Side-chain changes in a minibinder against a Holliday junction resolvase

The target was a Holliday junction resolvase from Eubacteriales.

Target sequence: MGAKSQRKGRSGELELARLLQGYGYDVQPGRAQSYGEVPDLSGLPGVHIECKRNERLNVPEAMAQAVRDAERFQDGAPTVFHRRNRSGWLVTQRLEDWMEISQNLTHKKGELNHERKDYSDHPRPL

Starting binder sequence: SKKERKRKANLISLVILEVPIKRQLRKIERKVKERGGKPSDKDVAILKRLKREKKEVQRKLAQ

All structures and binding outcomes here came from computation, and none was measured.

1. The binder changes I16V and L17K gave far lower predicted affinity than the starting design, which remained the current lead. In the binder's first helix, Ile16 had rested against target Gly46, and Leu17 against target Pro45 and Gly46. The mutant could not be placed reliably on the target. Lysine's charge may have suited this nonpolar loop poorly, though the shorter valine could also have contributed.

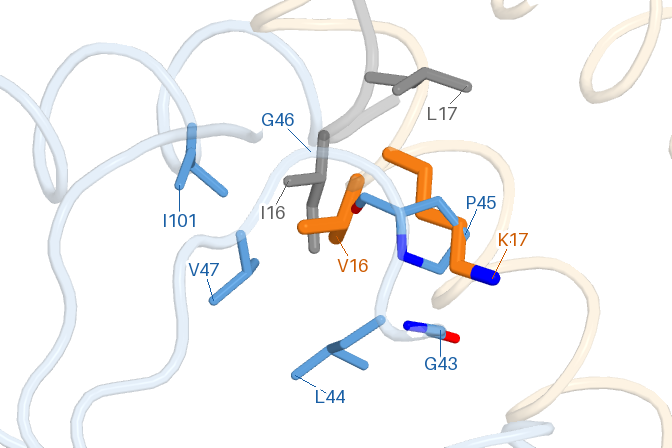
I16V and L17K overlaid on the earlier pose near target Pro45 and Gly46, with old side chains gray, new ones orange and target residues blue. Each close-up shows one of several predicted models, with close polar atoms joined by dashes; some don't hold up in repeat predictions, and the text doesn't count them.

2. L17M with E53D made a much poorer predicted binder. Binder Leu17 and Glu53, the latter on the second helix, had both touched target Pro45, and the mutant had no dependable placement. Methionine is more flexible than leucine and aspartate is shorter than glutamate, so either could have loosened the fit around the proline.

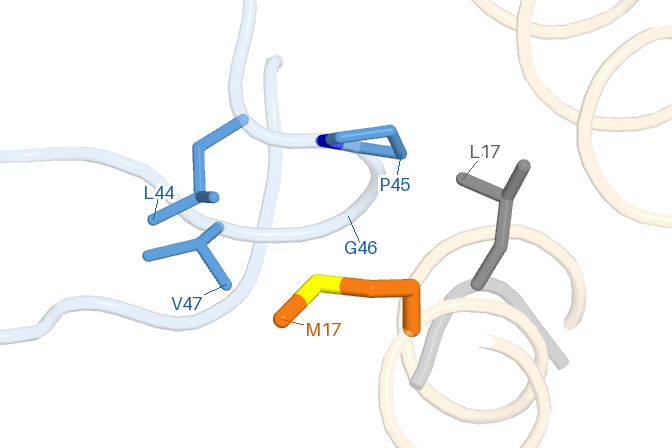
L17M beside target Pro45 and Gly46.

3. Predicted affinity fell sharply with A9R and L50P. Binder Ala9 had sat against target Gly24 and Tyr25, while binder Leu50 only grazed target Gln74. No trustworthy complex emerged. Arginine may have been too bulky for the alanine's place, and proline, which cannot donate a backbone hydrogen bond, may have disrupted the second helix.

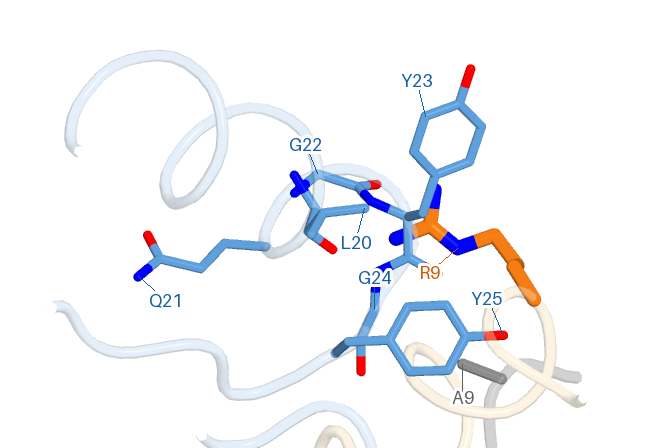
A9R overlaid on the earlier pose near target Gly24 and Tyr25.

4. A9S and R26M left predicted affinity about the same and were not kept. Binder Ser9 preserved alanine's contacts and added a hydrogen bond to the backbone of target Gly24, while Met26 lost arginine's faint contact with target Glu100. Elsewhere, binder Arg5 met target Tyr23, and binder Lys22 and Lys27 formed salt bridges with target Glu100 and Glu71, respectively. These additions brought no clear net benefit.

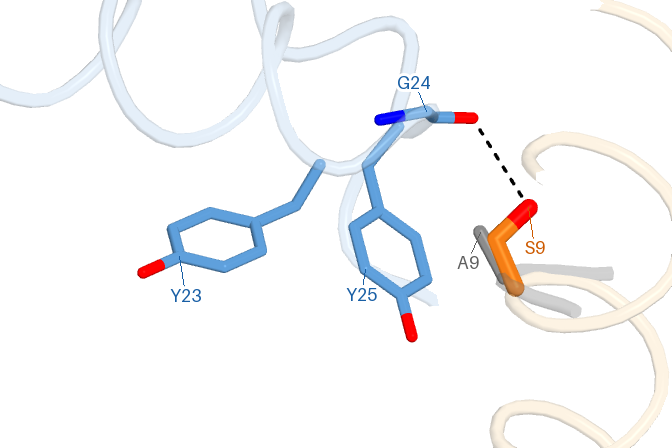
A9S beside target Tyr23, Gly24 and Tyr25.

5. K42R with K54Y produced a better predicted binder, which became the current lead. Neither lysine, both on the second helix, had touched the target consistently. Arg42 now brushed target Glu71 and Gln74, and Tyr54 formed a hydrogen bond with target Lys108. Binder Glu18 gained a salt bridge to that same lysine, and binder Arg23 traded its bridge with target Glu100 for one with Glu96. Engaging Lys108 was a plausible source of the gain, but neither change was tested alone.

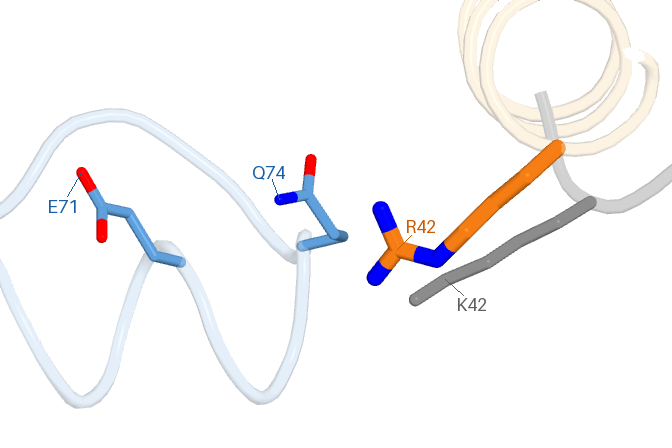
K42R near target Glu71 and Gln74.

6. With R5V and L11N, predicted affinity dropped far below that of the current lead. Binder Arg5 had donated a hydrogen bond to the backbone of target Gly22, and binder Leu11 had leaned on target Leu112. The mutant's position was uncertain. Valine's side chain cannot make that bond, and polar asparagine is a poor partner for leucine, so both changes may have hurt.

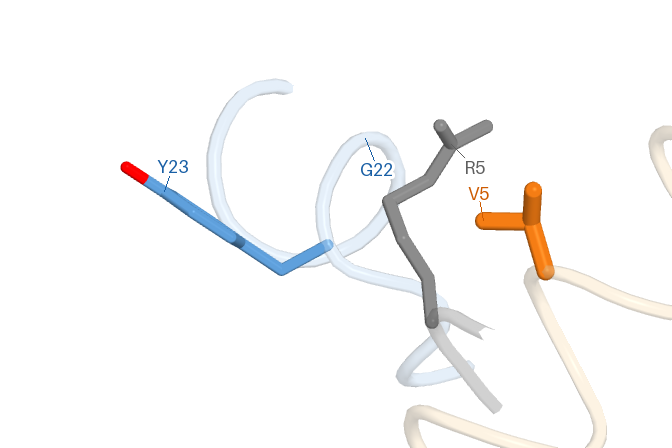
R5V near target Gly22 and Tyr23.

7. The mutant carrying I46K and R49K was a far poorer predicted binder. On the second helix, Lys46 still touched target Gln74. Lys49 hydrogen-bonded to the backbone of target Phe73 and Gln74, whereas arginine had both bonded to and lain against Gln74. Farther away, binder Pro20 lost contact with target Gly46 and Gly76, and binder Arg23 switched from target Glu96 back to Glu100. The lost packing suggested a less snug fit despite the hydrogen bonds.

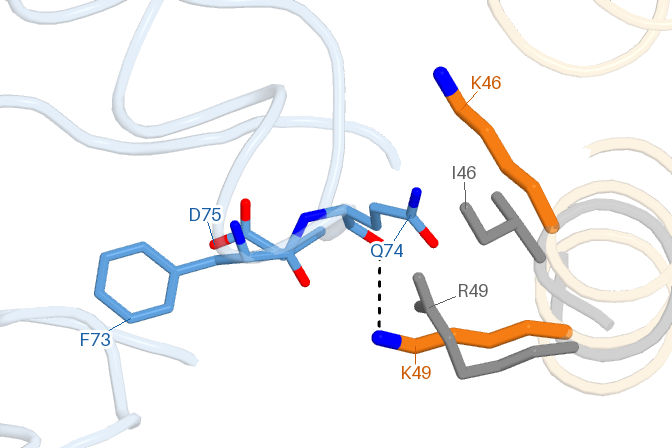
I46K and R49K beside target Phe73, Gln74 and Asp75.

8. S13I and L17V lowered predicted affinity greatly. Binder Ser13 and Leu17, a helical turn apart, had both met target Pro45, and no reliable arrangement was found without them. Isoleucine might have crowded the loop, while valine might have fallen short of it.

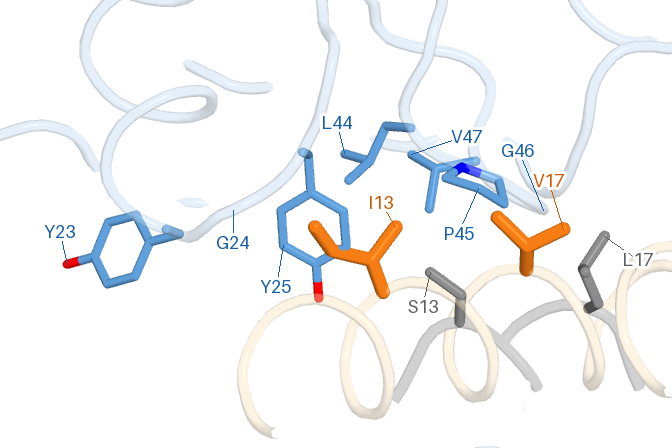
S13I and L17V overlaid on the earlier pose near target Tyr25, Pro45 and Gly46.

9. Combining V15R with I46V gave a much poorer predicted binder. Binder Val15 had nestled among Ile101, Asn104, Leu105 and Lys108 of a target helix, with a backbone hydrogen bond to Asn104, while binder Ile46 had touched target Gln74. The new contacts could not be established. A long, positive arginine probably fitted badly in a partly hydrophobic site beside a lysine, although shortening Ile46 may also have mattered.

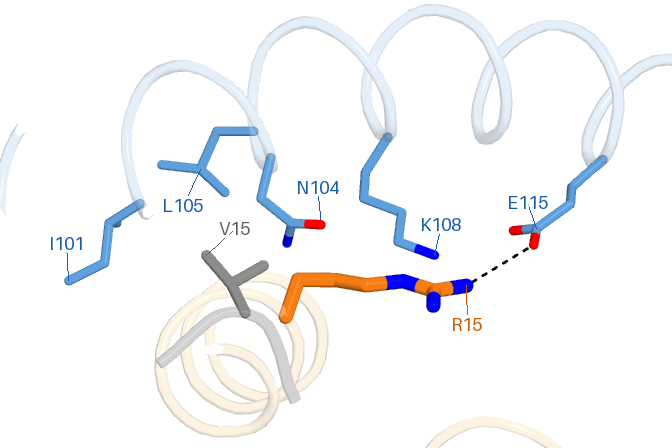
V15R among target Ile101, Asn104, Leu105 and Lys108.

10. Predicted affinity was far lower for I16T with R42K. Binder Ile16 had lain against target Gly46 and Val47, and binder Arg42 had only skimmed target Glu71 and Gln74. With no credible complex to inspect, the loss could not be assigned to either the smaller, polar threonine or the restored lysine.

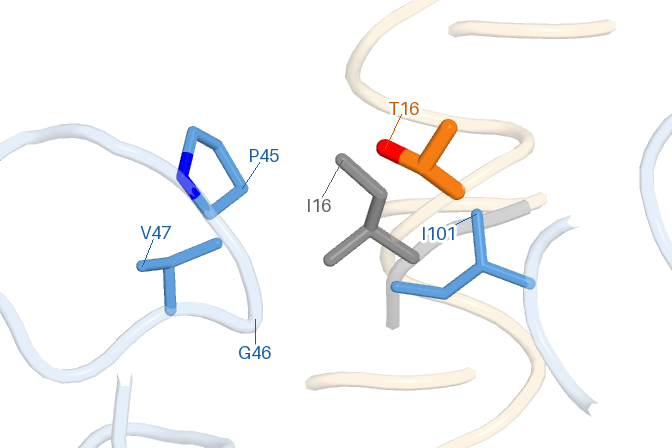
I16T overlaid on the earlier pose near target Gly46, Val47 and Ile101.

11. A9I plus L17V yielded a far poorer predicted binder. Binder Ala9 had fitted against target Gly24 and Tyr25, and Leu17 against target Pro45 and Gly46, but the mutant's placement was unresolved. The result was consistent with a need for a small residue at position 9 and for leucine at 17, though it isolated neither.

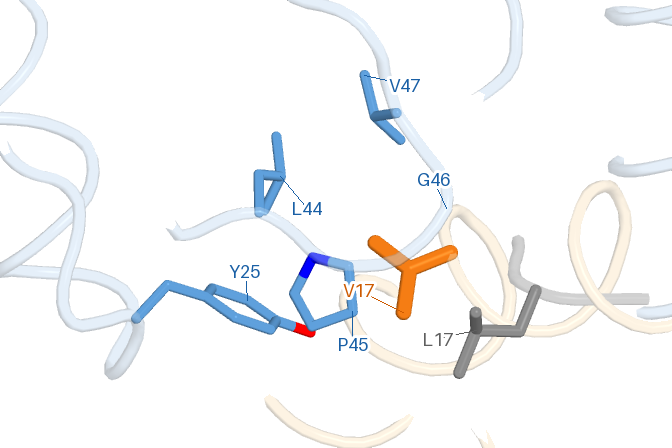
L17V near target Tyr25, Pro45 and Gly46.

12. L11F and Q24H raised predicted affinity, and this mutant became the current lead. Where binder Leu11 had touched target Leu112, Phe11 lay against target Leu105 and Lys108. Binder His24, like the glutamine before it, made only glancing contact with target Gln74. The gain came despite binder Pro20 parting from target Gly46 and binder Arg23 losing its bridge to target Glu96. The aromatic ring may have covered the nonpolar parts of the target helix better, though a contribution from histidine could not be excluded.

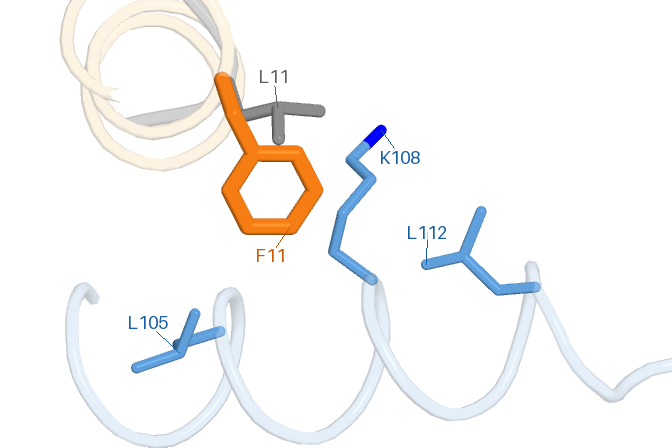
L11F beside target Leu105, Lys108 and Leu112.

13. F11L and I46V brought predicted affinity down steeply. Binder Leu11 returned to target Leu112, giving up the ring's contacts with Leu105 and Lys108, and binder Tyr54 lost its hydrogen bond to that lysine. Binder Val46 still touched target Gln74. This supported a role for phenylalanine, but the valine prevented a clean test.

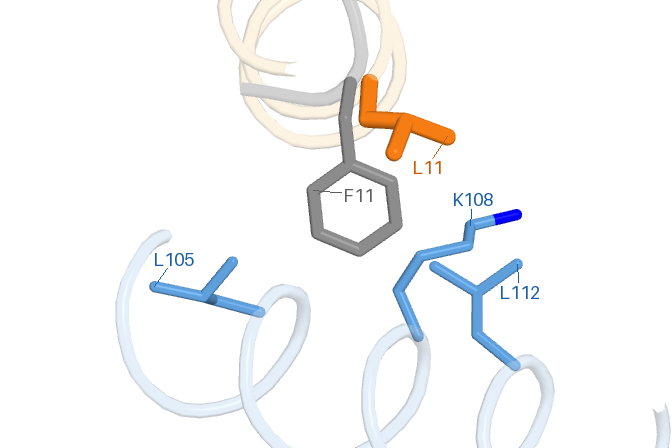
F11L beside target Leu105, Lys108 and Leu112.

14. E18V with V57S was a much poorer predicted binder than the current lead. Binder Glu18 had formed a salt bridge with target Lys108, whereas binder Val57 had no lasting target contact. The mutant could not be positioned with confidence. Losing the charge pair was the simplest explanation, although serine could have affected the binder's own fold.

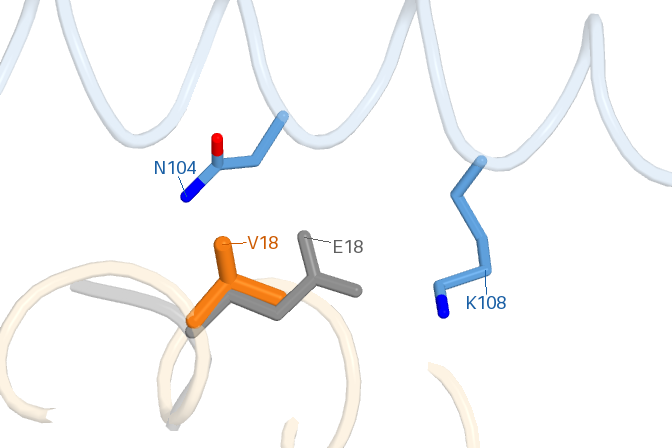
E18V overlaid on the earlier pose near target Asn104 and Lys108.

15. Predicted affinity was higher with I16N and K48E, and both passed into the current lead. Binder Asn16 kept isoleucine's contacts with target Gly46 and Val47 but not Ile101, and binder Pro20 regained target Gly46. Binder position 48 made no steady target contact as either lysine or glutamate. The contacts did not readily explain the gain. Asparagine may have let the loop settle closer, or glutamate may have eased repulsion within the strongly positive binder.

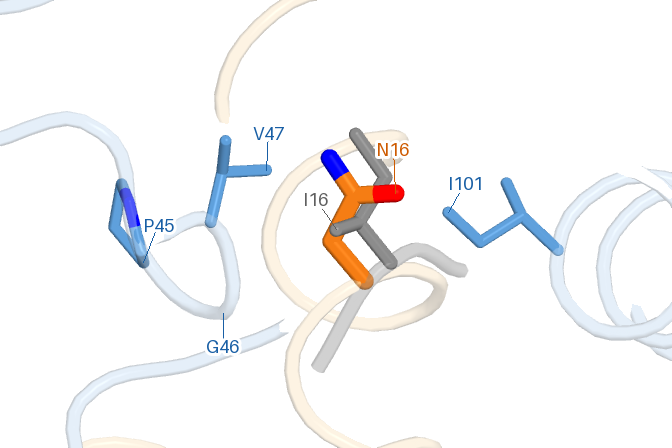
I16N near target Gly46, Val47 and Ile101.

16. A9S together with V19I made a far poorer predicted binder. Binder Ser9 again added a hydrogen bond to the backbone of target Gly24, and binder Ile19 reached target Ile101 as well as valine's partner, Glu100. Because A9S had been tolerated in mutant 4, suspicion fell on isoleucine's extra bulk. That earlier background was different, however, and the contacts showed no obvious defect.

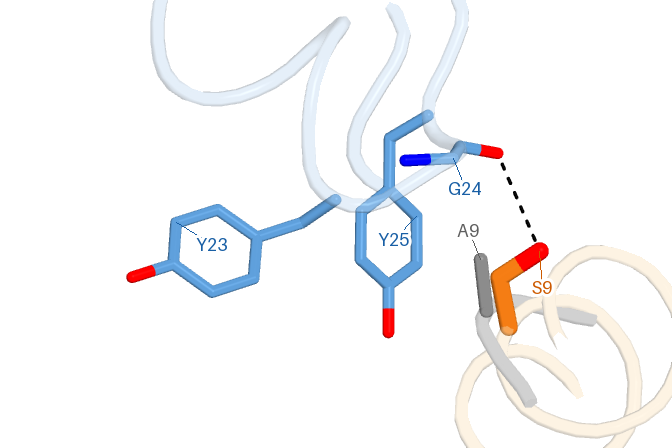
A9S near target Gly24 and Tyr25.

17. R5L and N16S led to much lower predicted affinity. Binder Leu5 rested against target Tyr23 and Gly24, replacing arginine's hydrogen bond to the backbone of Gly22. Binder Ser16 retained target Gly46 but no longer reached Val47. Either the missing bond or the shorter reach could have been responsible.

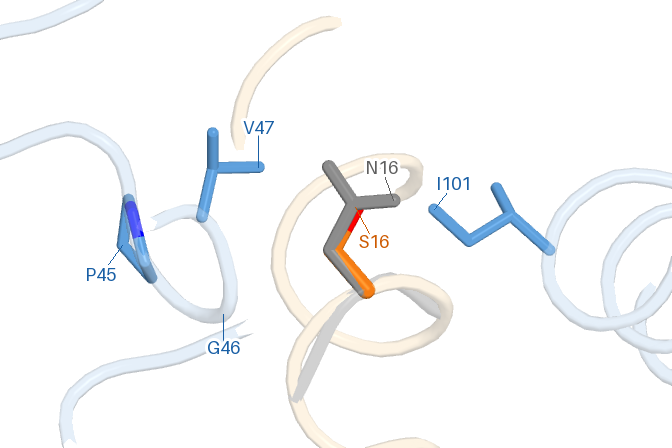
N16S beside target Gly46 and Val47.

18. The pair V15D and E18R gave a far poorer predicted binder. Binder Val15 had contacted target Asn104, Leu105 and Lys108, with binder Glu18 pairing with the lysine. No convincing complex was obtained. Aspartate would probably be costly to bury in valine's place, and arginine would turn attraction to Lys108 into repulsion.

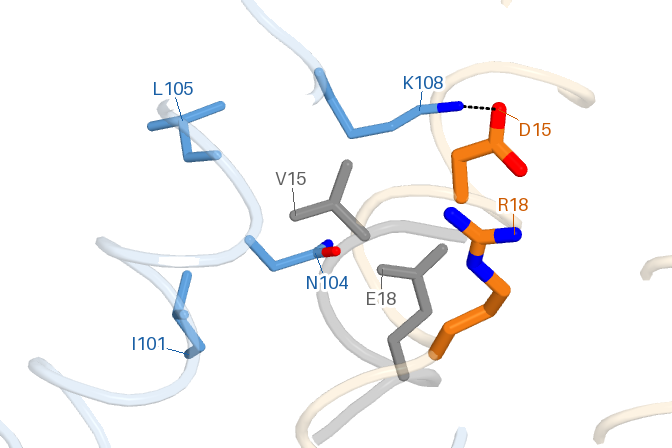
V15D and E18R near target Asn104, Leu105 and Lys108.

19. With N16F and R49Q, predicted affinity was far lower, and the current lead stood. Binder Asn16 had adjoined target Gly46 and Val47, and binder Arg49 had hydrogen-bonded to the backbone of target Phe73 and Gln74. The mutant's binding arrangement was uncertain. Phenylalanine may have been too large beside the loop, or glutamine too short to maintain those bonds.

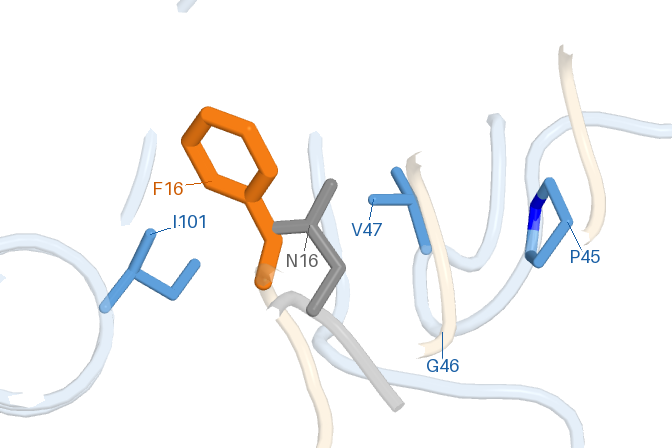
N16F overlaid on the earlier pose near target Gly46, Val47 and Ile101.

The best design overall was mutant 15, a far better predicted binder than the start, with a confidently modelled interface. It carried L11F, I16N, Q24H, K42R, K48E and K54Y.

Final binder sequence: SKKERKRKANFISLVNLEVPIKRHLRKIERKVKERGGKPSDRDVAILERLKREYKEVQRKLAQ

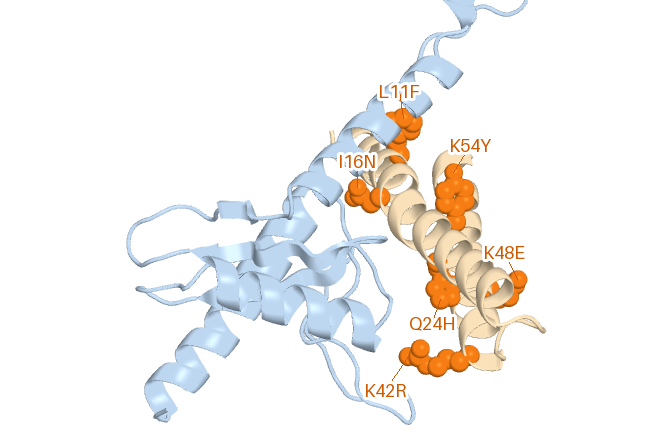
The final complex, with the target pale blue, the binder pale orange and side chains differing from the start as orange spheres.

The predictions favored an interface carried mainly by the binder's first helix, although paired changes left each individual preference an inference. Against the target helix around Leu105 and Lys108, they favored an aromatic Phe11 and compact, hydrophobic Val15 and Val19, with acidic Glu18 and hydrogen-bonding Tyr54 meeting the lysine. Along the target loops at Gly24 and Pro45 to Gly46, they favored small binder residues at 9 and 13, asparagine at 16, leucine at 17 and close contact from Pro20. Binder Arg5 and Arg49 supplied hydrogen bonds to the target backbone, Ile46 lay against target Gln74, and binder Arg23 and Lys27 paired with acidic target residues.

The changes to avoid, by these predictions, were added bulk at binder positions 9, 13 or 19, charge at 15, proline within the second helix, and replacement of Arg5, Leu17, Glu18, Ile46 or Arg49. Extra contacts alone did not ensure higher predicted affinity.